Interviewer: The target is a bacterial cupin type-2 domain-containing protein, with this sequence: MTEGAMRLQAMATLLMENDRVRVWRYDFEPGAETGWHVHGHEYVITTLTDCALVLELPDGERRESFIPSGSAYSRPKGTEHNVINGGPAPMSFVEVELKDA

The starting nanobody, numbered sequentially along its chain, is: QVQLQESGGGLEQAGDSLRLSCAASGLTFGILADGWFRQAPGKEREFVAYIRWSDGGTYYTNSVKGRFTISRDNAKNTVYLQMNSLKPEDTAVYYCARAYRSRDSSSPEGDFYWGQGTQVTVSS

This is the structural model for those sequences.
């Protein structure tokens, strides 16, 4: 734990929810993070900006990734990580959670 | 299998210029971007620059804007980093990296293939 480091939190905004989906917008200042979490649903990400990510993963693994603006991809239920904006600019994406049928 | 090989590193004085090259070989499914990272001793690896595959758009970390330029020569499958007005804080191992689309959930979307790195040292 780094006591002297500033930890910025991503802003999560609920955009809509119905019986099938729950849709969030995430906004990250540089260095902001979601915090460690486990996804309770399969979800789709659509990127609103270029996203230069640092991912903290189980077993202490750390990965960088880059996803251009306007991309989409999905991740399975049970995905466990912390997502960090590793770039110098604000980044944003939309997360669509797919509720179990 | 993708292989990335950096070249062009060396010892420079502050204010000098240096060009790094990264030759890519092998097939990459769904190339998203090529880029450069750097790692100074005792520090975490940090982003330097990307060039997007689709439109050639570029993106730079703040400390290098106006001094560094990333470019790509598709015919040679080579990415360059032109580093002007070098400063001692630019001293690091520079890594070439290629971001790609994941075909399944075994790797993150936009994961990187990495080169082995080339040392750049800038003396004051």
């Amino acid at each position: 734990m780094t006591e002297g480091a500033m930890r910025l939190q991503a802003m999560a905004t609920l955009l809509m929810e119905n019986d099938r989906v729950r849709v969030w917008r995430y906004d990250f200042e540089p260095g902001a993070e979601t915090g460690w979490h486990v996804h309770g649903h399969e979800y789709v990400i659509t990127t609103l900006t270029d996203c230069a990510l640092v991912l903290e993963l189980p077993d202490g693994e750390r990965r960088e990734s880059f996803i251009p603006s306007g991309s989409a991809y999905s991740r399975p239920k049970g995905t466990e990580h912390n997502v960090i904006n590793g770039g110098p600019a604000p980044m944003s994406f939309v997360e669509v959670e797919l509720k179990d049928a | 299998q993708v292989q990335l090989q950096e070249s062009g590193g060396g010892l420079e004085q502050a204010g000098d210029s240096l060009r790094l090259s990264c030759a890519a070989s092998g097939l990459t499914f769904g190339i998203l971007a090529d880029g450069w990272f750097r790692q100074a001793p005792g520090k975490e690896r940090e982003f330097v620059a990307y060039i997007r595959w689709s439109d050639g758009g570029t993106y730079y970390t703040n400390s290098v804007k106006g001094r560094f330029t990333i470019s790509r020569d598709n015919a040679k499958n080579t990415v360059y980093l032109q580093m002007n007005s070098l400063k001692p804080e630019d001293t690091a191992v520079y890594y070439c990296a290629r971001a790609y689309r994941s075909r399944d959930s075994s790797s993150p979307e936009g994961d990187f293939y990495w080169g082995q790195g080339t040392q750049v040292t800038v003396s004051s």

Designer: Every structure and change in binding here is a computational prediction, not an observation.

Interviewer: The first design changes the binder's CDR1, with aspartate in place of Gly30, tyrosine in place of Leu32 and isoleucine in place of Ala33. What happens?

Designer: Computed binding goes up, and this becomes the working design. Leu32 meets only the target's Pro68, whereas tyrosine also reaches Phe66. Ile33 offers that same ring more hydrophobic surface than alanine does, while position 30 stays off the target. Better coverage of Phe66 may explain the gain, though the swaps come together.

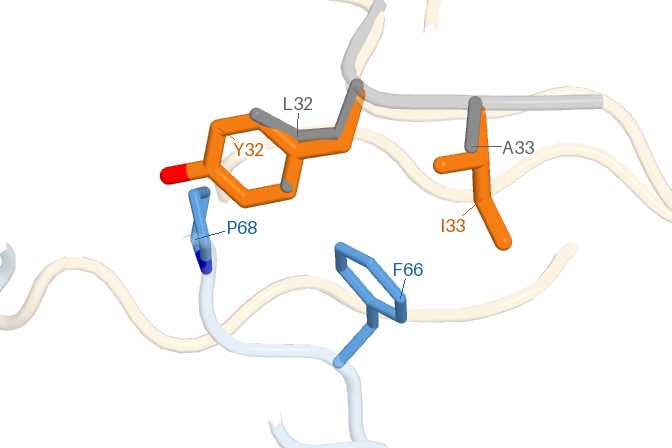
Tyrosine in place of Leu32 and isoleucine in place of Ala33 beside target Phe66 and Pro68, with old side chains gray, new ones orange and target residues blue. Each close-up shows one of several predicted models, with close polar atoms joined by dashes; the text follows the consensus of the predictions, so the two can differ.

Interviewer: What about valine in place of Ile33, with aspartate in place of Ser107 and isoleucine in place of Phe112 in CDR3?

Designer: Predicted affinity is far lower, so the working design stays. The binder shifts, and Asp107 finds no steady partner. Val33 still touches the target's Phe66, and Ile112 still lies along Glu64, Ser65 and Phe66, but these smaller side chains may fill the space less well.

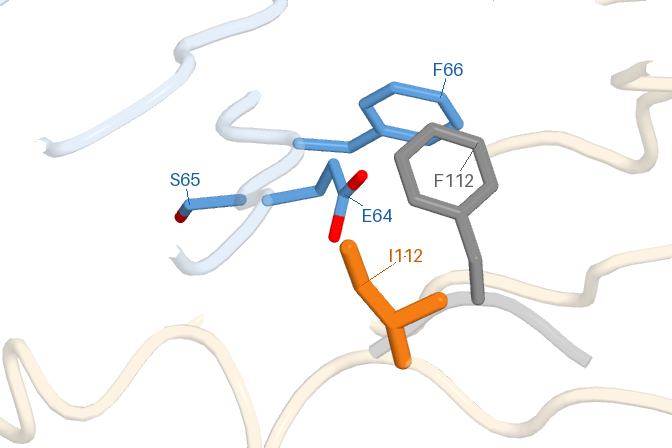
Isoleucine in place of Phe112, with target Glu64, Ser65 and Phe66.

Interviewer: And leucine in place of Tyr32, alone?

Designer: It is predicted to bind more weakly, so tyrosine stays. Leucine touches the target's Phe66 and Pro68 too, but the binder's Ala99 loses contact with Phe66. A flat aromatic ring probably fits against phenylalanine and proline better than a branched chain does.

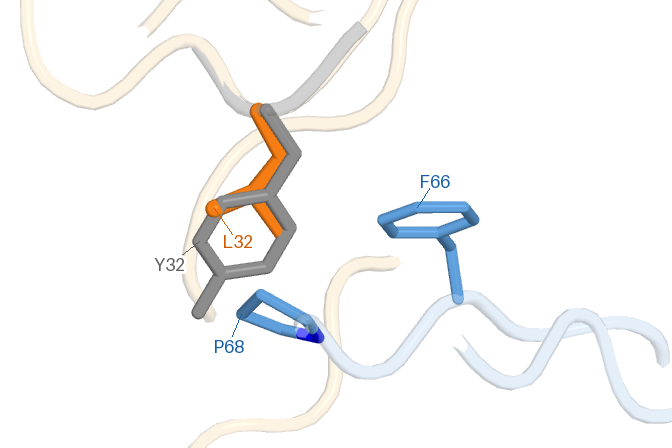
Leucine in place of Tyr32, near target Phe66 and Pro68.

Interviewer: Suppose we take isoleucine in place of Tyr32 and, in CDR2, glutamine in place of Tyr59?

Designer: That design is less likely to bind, by the model, and is set aside. Like leucine, isoleucine reaches the target's Phe66 and Pro68 while the binder's Ala99 loses Phe66. Position 59 only grazes the target's Pro88 and Ala89 either way, so I suspect the missing ring at 32.

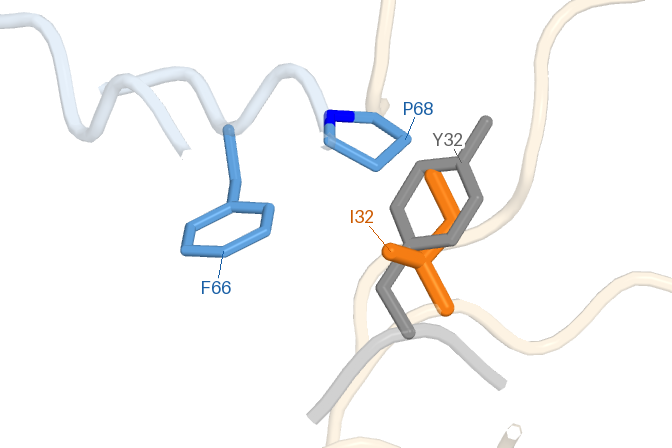
Isoleucine in place of Tyr32, near target Phe66 and Pro68.

Interviewer: How about tyrosine in place of Arg52, serine in place of Pro108 and asparagine in place of Phe112?

Designer: Computed binding drops sharply, and none is kept. The model cannot place this binder reliably, so only the old contacts can guide us. Arg52 in CDR2 forms a salt bridge with the target's Asp50, Pro108 rests on Ser71, Ala72 and Tyr73, and Phe112 covers Glu64 through Phe66. Losing any of these could matter.

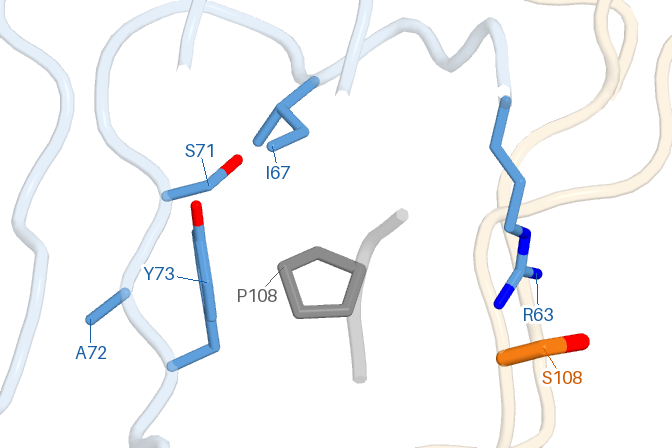
Serine in place of Pro108, overlaid on the earlier pose with target Arg63, Ile67, Ser71, Ala72 and Tyr73.

Interviewer: What does arginine in place of Ser107 do?

Designer: Predicted affinity is about the same, and we keep serine. It only brushes the target's Tyr73 and Arg75, whereas arginine brings a positive charge close to Arg75. That could repel, but a long, flexible side chain may accommodate it cheaply.

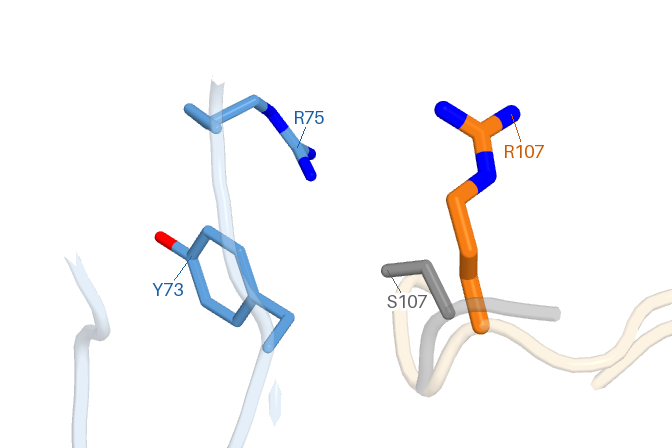
Arginine in place of Ser107, beside target Tyr73 and Arg75.

Interviewer: And aspartate in place of Ser107, with leucine in place of Phe29 in CDR1?

Designer: This one is predicted to bind more tightly, and both swaps join the working design. Asp107 forms a salt bridge with the target's Arg75, and the binder's Glu109 gains a hydrogen bond to Ser65. Position 29 has no steady target contact either way. The charge pair is the likelier cause, but it isn't isolated, and the same aspartate misses Arg75 in the earlier, shifted pose.

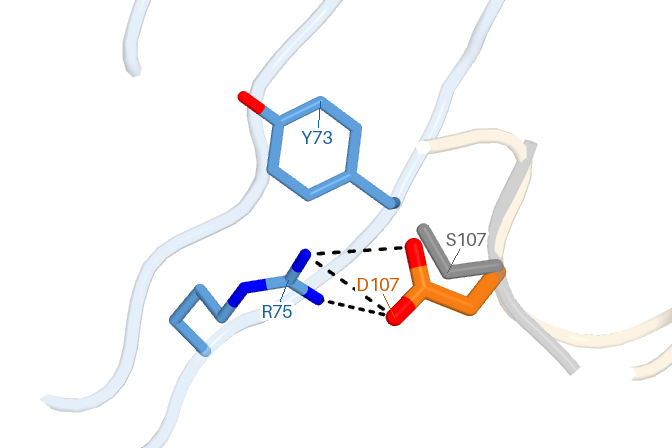
Aspartate in place of Ser107, beside target Tyr73 and Arg75.

Interviewer: Next, lysine in place of Tyr59, glutamate in place of Arg103 and serine in place of Pro108?

Designer: By the model, it is far less likely to bind, and we leave it. Arg103 in CDR3 sits near the target's Arg63, so reversing its charge looks sensible, but no dependable pose emerges. Both designs with Ser108 share that problem. Proline stiffens the loop and nestles against the target's Ile67 and Ser71 through Tyr73, making its loss a suspect, though other swaps accompany it each time.

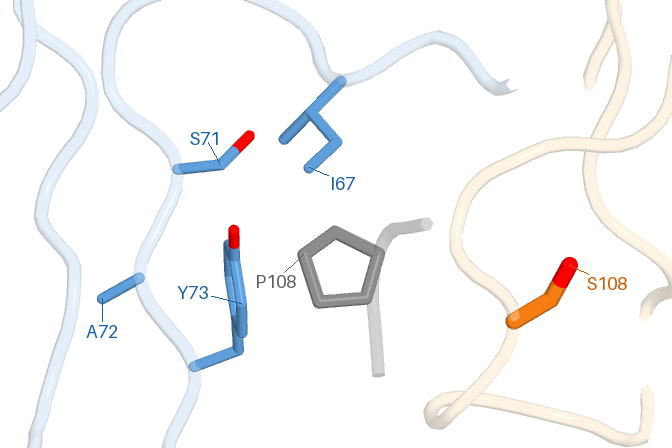
Serine in place of Pro108, overlaid on the earlier pose with target Ile67, Ser71, Ala72 and Tyr73.

Interviewer: What about alanine in place of Gly57, in CDR2?

Designer: Computed binding hardly moves, so glycine stays. Neither residue has a lasting contact with the target, and the loop appears to tolerate the extra methyl group.

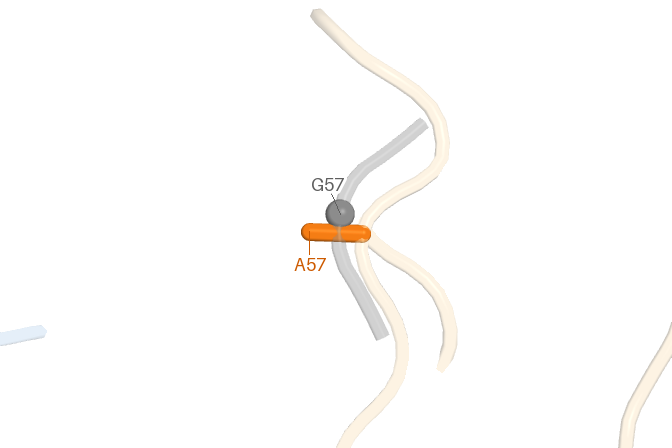
Alanine in place of Gly57, with no target residue close enough to draw.

Interviewer: And asparagine in place of Arg52?

Designer: Predicted affinity is much lower, and arginine stays. Its salt bridge with the target's Asp50 gives way to a glancing touch from a shorter, neutral side chain. Since this swap comes alone, it is good evidence that the position needs arginine's reach, its charge or both.

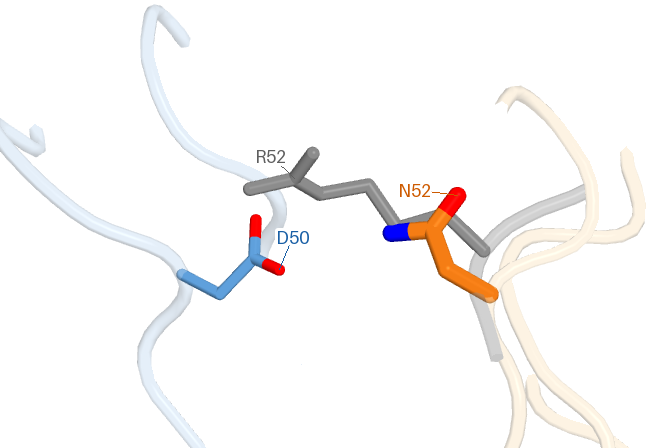
Asparagine in place of Arg52, near target Asp50.

Interviewer: How does glutamate in place of Tyr59 fare?

Designer: It is more likely to bind, by the model, and enters the working design. Tyrosine only skims the target's Asp50 and Pro88, while glutamate settles against Ala89. It makes no salt bridge with the target, so this modest change in contact doesn't fully explain the gain.

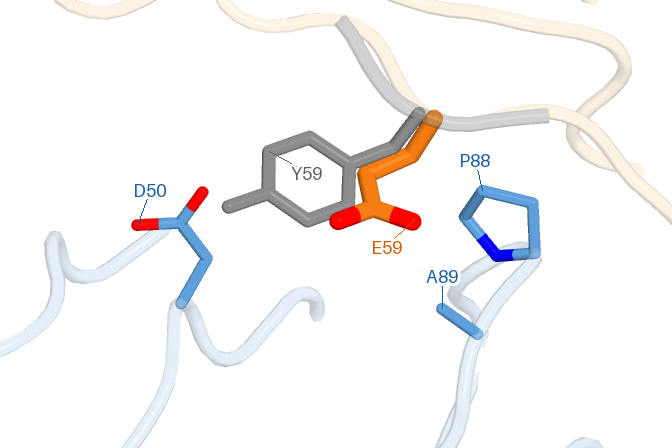
Glutamate in place of Tyr59, with target Asp50, Pro88 and Ala89.

Interviewer: Now valine in place of Arg52, tyrosine in place of Asp107 and tyrosine in place of Gly110?

Designer: Computed binding falls steeply, and all are dropped. Val52 no longer reaches the target's Asp50, and Tyr107 lies against Tyr73 and Arg75 without the salt bridge. Tyr110 keeps glycine's backbone hydrogen bond to Phe66 and adds contact with Phe66 and Pro68. The added surface apparently can't make up for the lost charge pairs, and may itself crowd the site.

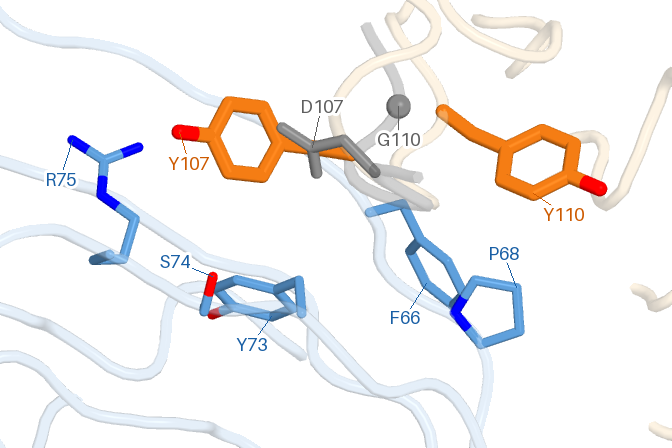
Tyrosine in place of both Gly110 and Asp107, with target Phe66, Pro68, Tyr73, Ser74 and Arg75.

Interviewer: What about phenylalanine in place of Ala99, tryptophan in place of Pro108 and methionine in place of Gly110, all in CDR3?

Designer: The design is predicted to bind far more weakly, so we don't take it. Phe99 touches the target's Phe66, as alanine does, and Met110 keeps the backbone bond while adding contact with Phe66 and Pro68. However, Trp108 loses Ser71 and Ala72, and the binder's Tyr50 comes away from Asp50 and Phe66. The combined bulk probably disturbs a close fit.

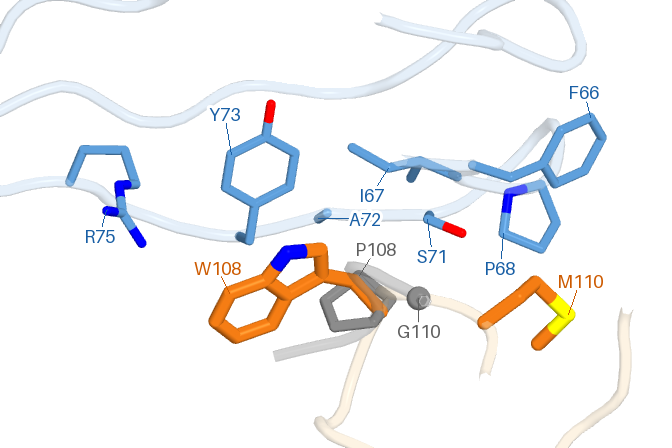
Tryptophan in place of Pro108 and methionine in place of Gly110, with target Phe66, Ile67, Pro68, Ser71, Ala72, Tyr73 and Arg75.

Interviewer: And valine in place of Ala99 by itself?

Designer: Predicted affinity is lower, and alanine stays. Alanine sits against the target's Phe66, while valine, though larger, only grazes it. That suggests a space shaped for a methyl group, where branching fits awkwardly.

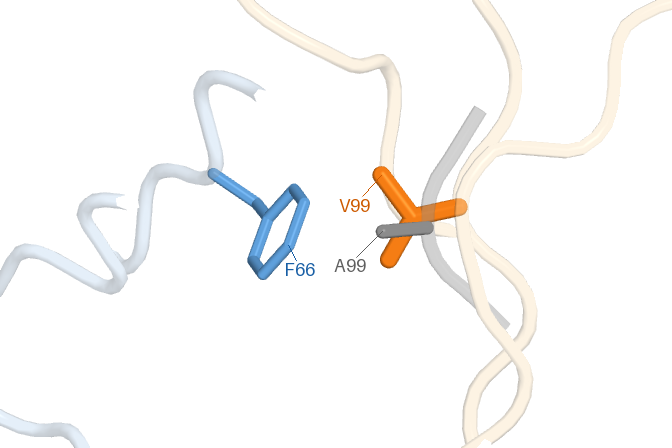
Valine in place of Ala99, next to target Phe66.

Interviewer: What comes of glutamine in place of Tyr32, phenylalanine in place of Tyr50 and alanine in place of Ser106?

Designer: Computed binding goes down a long way, leaving the working design unchanged. Tyr50 in CDR2 hydrogen-bonds to the target's Asp50 and touches Phe66 and Pro88. Phenylalanine lacks the hydroxyl and retains only Phe66. Gln32 still meets Phe66 and Pro68, without a ring, and Ala106 in CDR3 just brushes Tyr73 and Arg75. Losing either tyrosine could contribute.

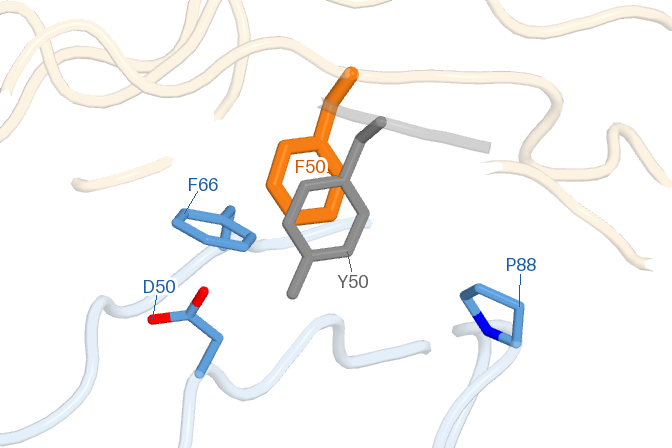
Phenylalanine in place of Tyr50, with target Asp50, Phe66 and Pro88.

Interviewer: Then tryptophan in place of Glu59, tyrosine in place of Ser106 and glutamate in place of Asp107?

Designer: This is much less likely to bind, by the model, and isn't kept. Glu107 preserves the salt bridge to the target's Arg75. Trp59 trades glutamate's contact with Ala89 for faint touches, and Tyr106, like serine, has no steady partner. These contacts don't single out a cause for so large a drop.

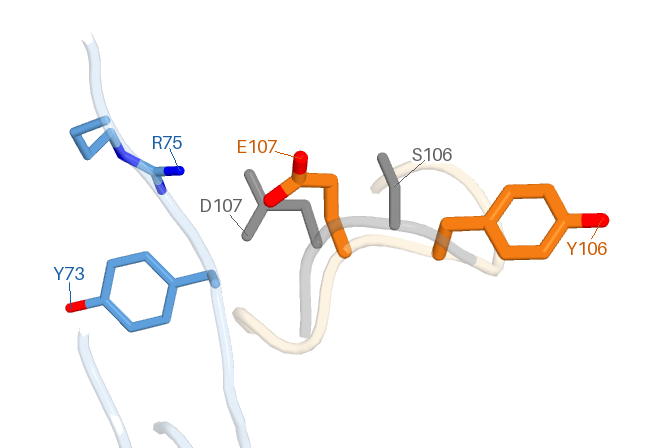
Glutamate in place of Asp107 and tyrosine in place of Ser106, with target Tyr73 and Arg75.

Interviewer: How about asparagine in place of Tyr32, serine in place of Asp107 and leucine in place of Phe112?

Designer: Predicted affinity is far lower, so the working design stands. Asn32 keeps only the target's Pro68, and Leu112 only Glu64, so both let go of Phe66. Ser107 also gives up the salt bridge to Arg75. These losses probably add up.

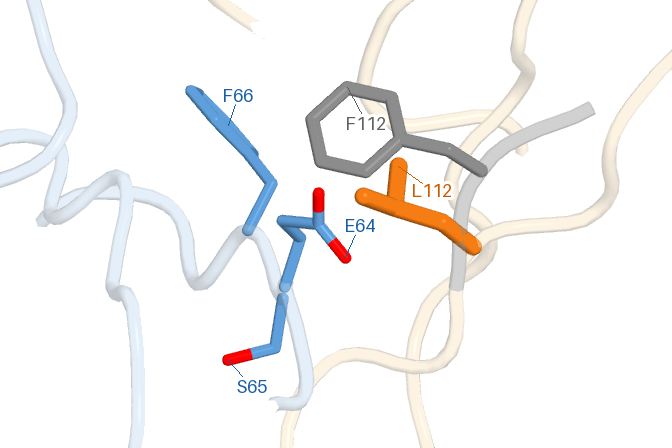
Leucine in place of Phe112, with target Glu64, Ser65 and Phe66.

Interviewer: And leucine in place of Ser106, alone?

Designer: It is predicted to bind much more weakly, and serine stays. Neither residue holds a contact with the target, so direct contacts don't explain it. Elsewhere, the binder's Pro108 loses the target's Ile67, and Tyr50 loses its close fit against Asp50. Serine may help shape CDR3, which would be consistent with the large predicted drops in the designs carrying alanine or tyrosine there.

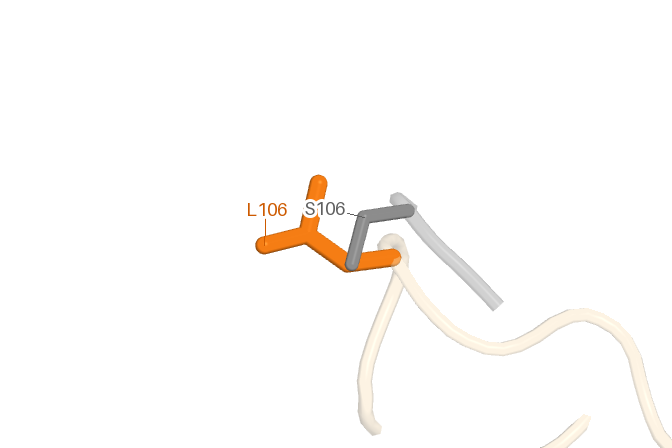
Leucine in place of Ser106, with no target residue close enough to draw.

Interviewer: Which design comes out best overall?

Designer: The one that adds Glu59 to Leu29, Asp30, Tyr32, Ile33 and Asp107. Its predicted affinity is far higher than the starting design's, and the model is confident in its interface. Its sequence is: QVQLQESGGGLEQAGDSLRLSCAASGLTLDIYIDGWFRQAPGKEREFVAYIRWSDGGTEYTNSVKGRFTISRDNAKNTVYLQMNSLKPEDTAVYYCARAYRSRDSSDPEGDFYWGQGTQVTVSS

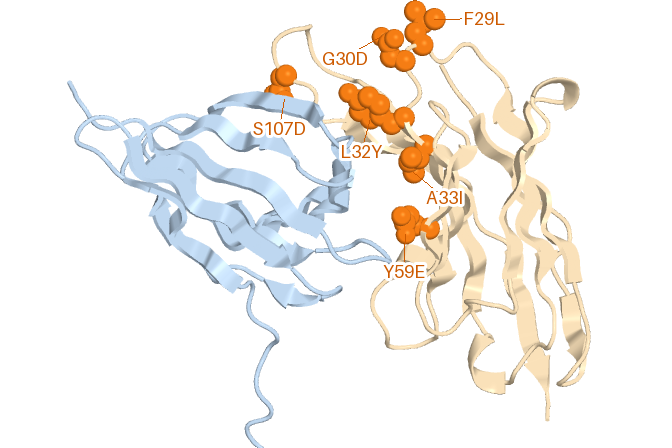
The whole final complex, with the target pale blue, the binder pale orange and the side chains that differ from the start as orange spheres.

Interviewer: So what does this target want from a binder?

Designer: The predictions favor a close fit around the target's Phe66. The binder supplies aromatic rings at 32, 50 and 112, isoleucine at 33 and a small alanine at 99, while Gly110 hydrogen-bonds to that residue's backbone. Beside it, Pro108 rests on the target's Ile67 and Ser71 through Tyr73.

Around that center, they favor complementary charges. The binder's Arg52 pairs with the target's Asp50, which also takes a hydrogen bond from Tyr50. Asp107 pairs with the target's Arg75, and Glu109 with Arg63 and Arg75. The framework's Glu44 and Arg45 meet the target's Arg62 and Glu64, though neither is ever swapped. Glutamate at 59, against the target's Ala89, is preferred to tyrosine.

Single swaps give the firmest warnings: the predictions disfavor a short, neutral residue at 52, leucine for the ring at 32, branching at 99 and leucine at 106, even though that position is off the target. Combined swaps argue, less certainly, against shrinking Phe112, removing Tyr50's hydroxyl, replacing Pro108 or adding bulk at Gly110.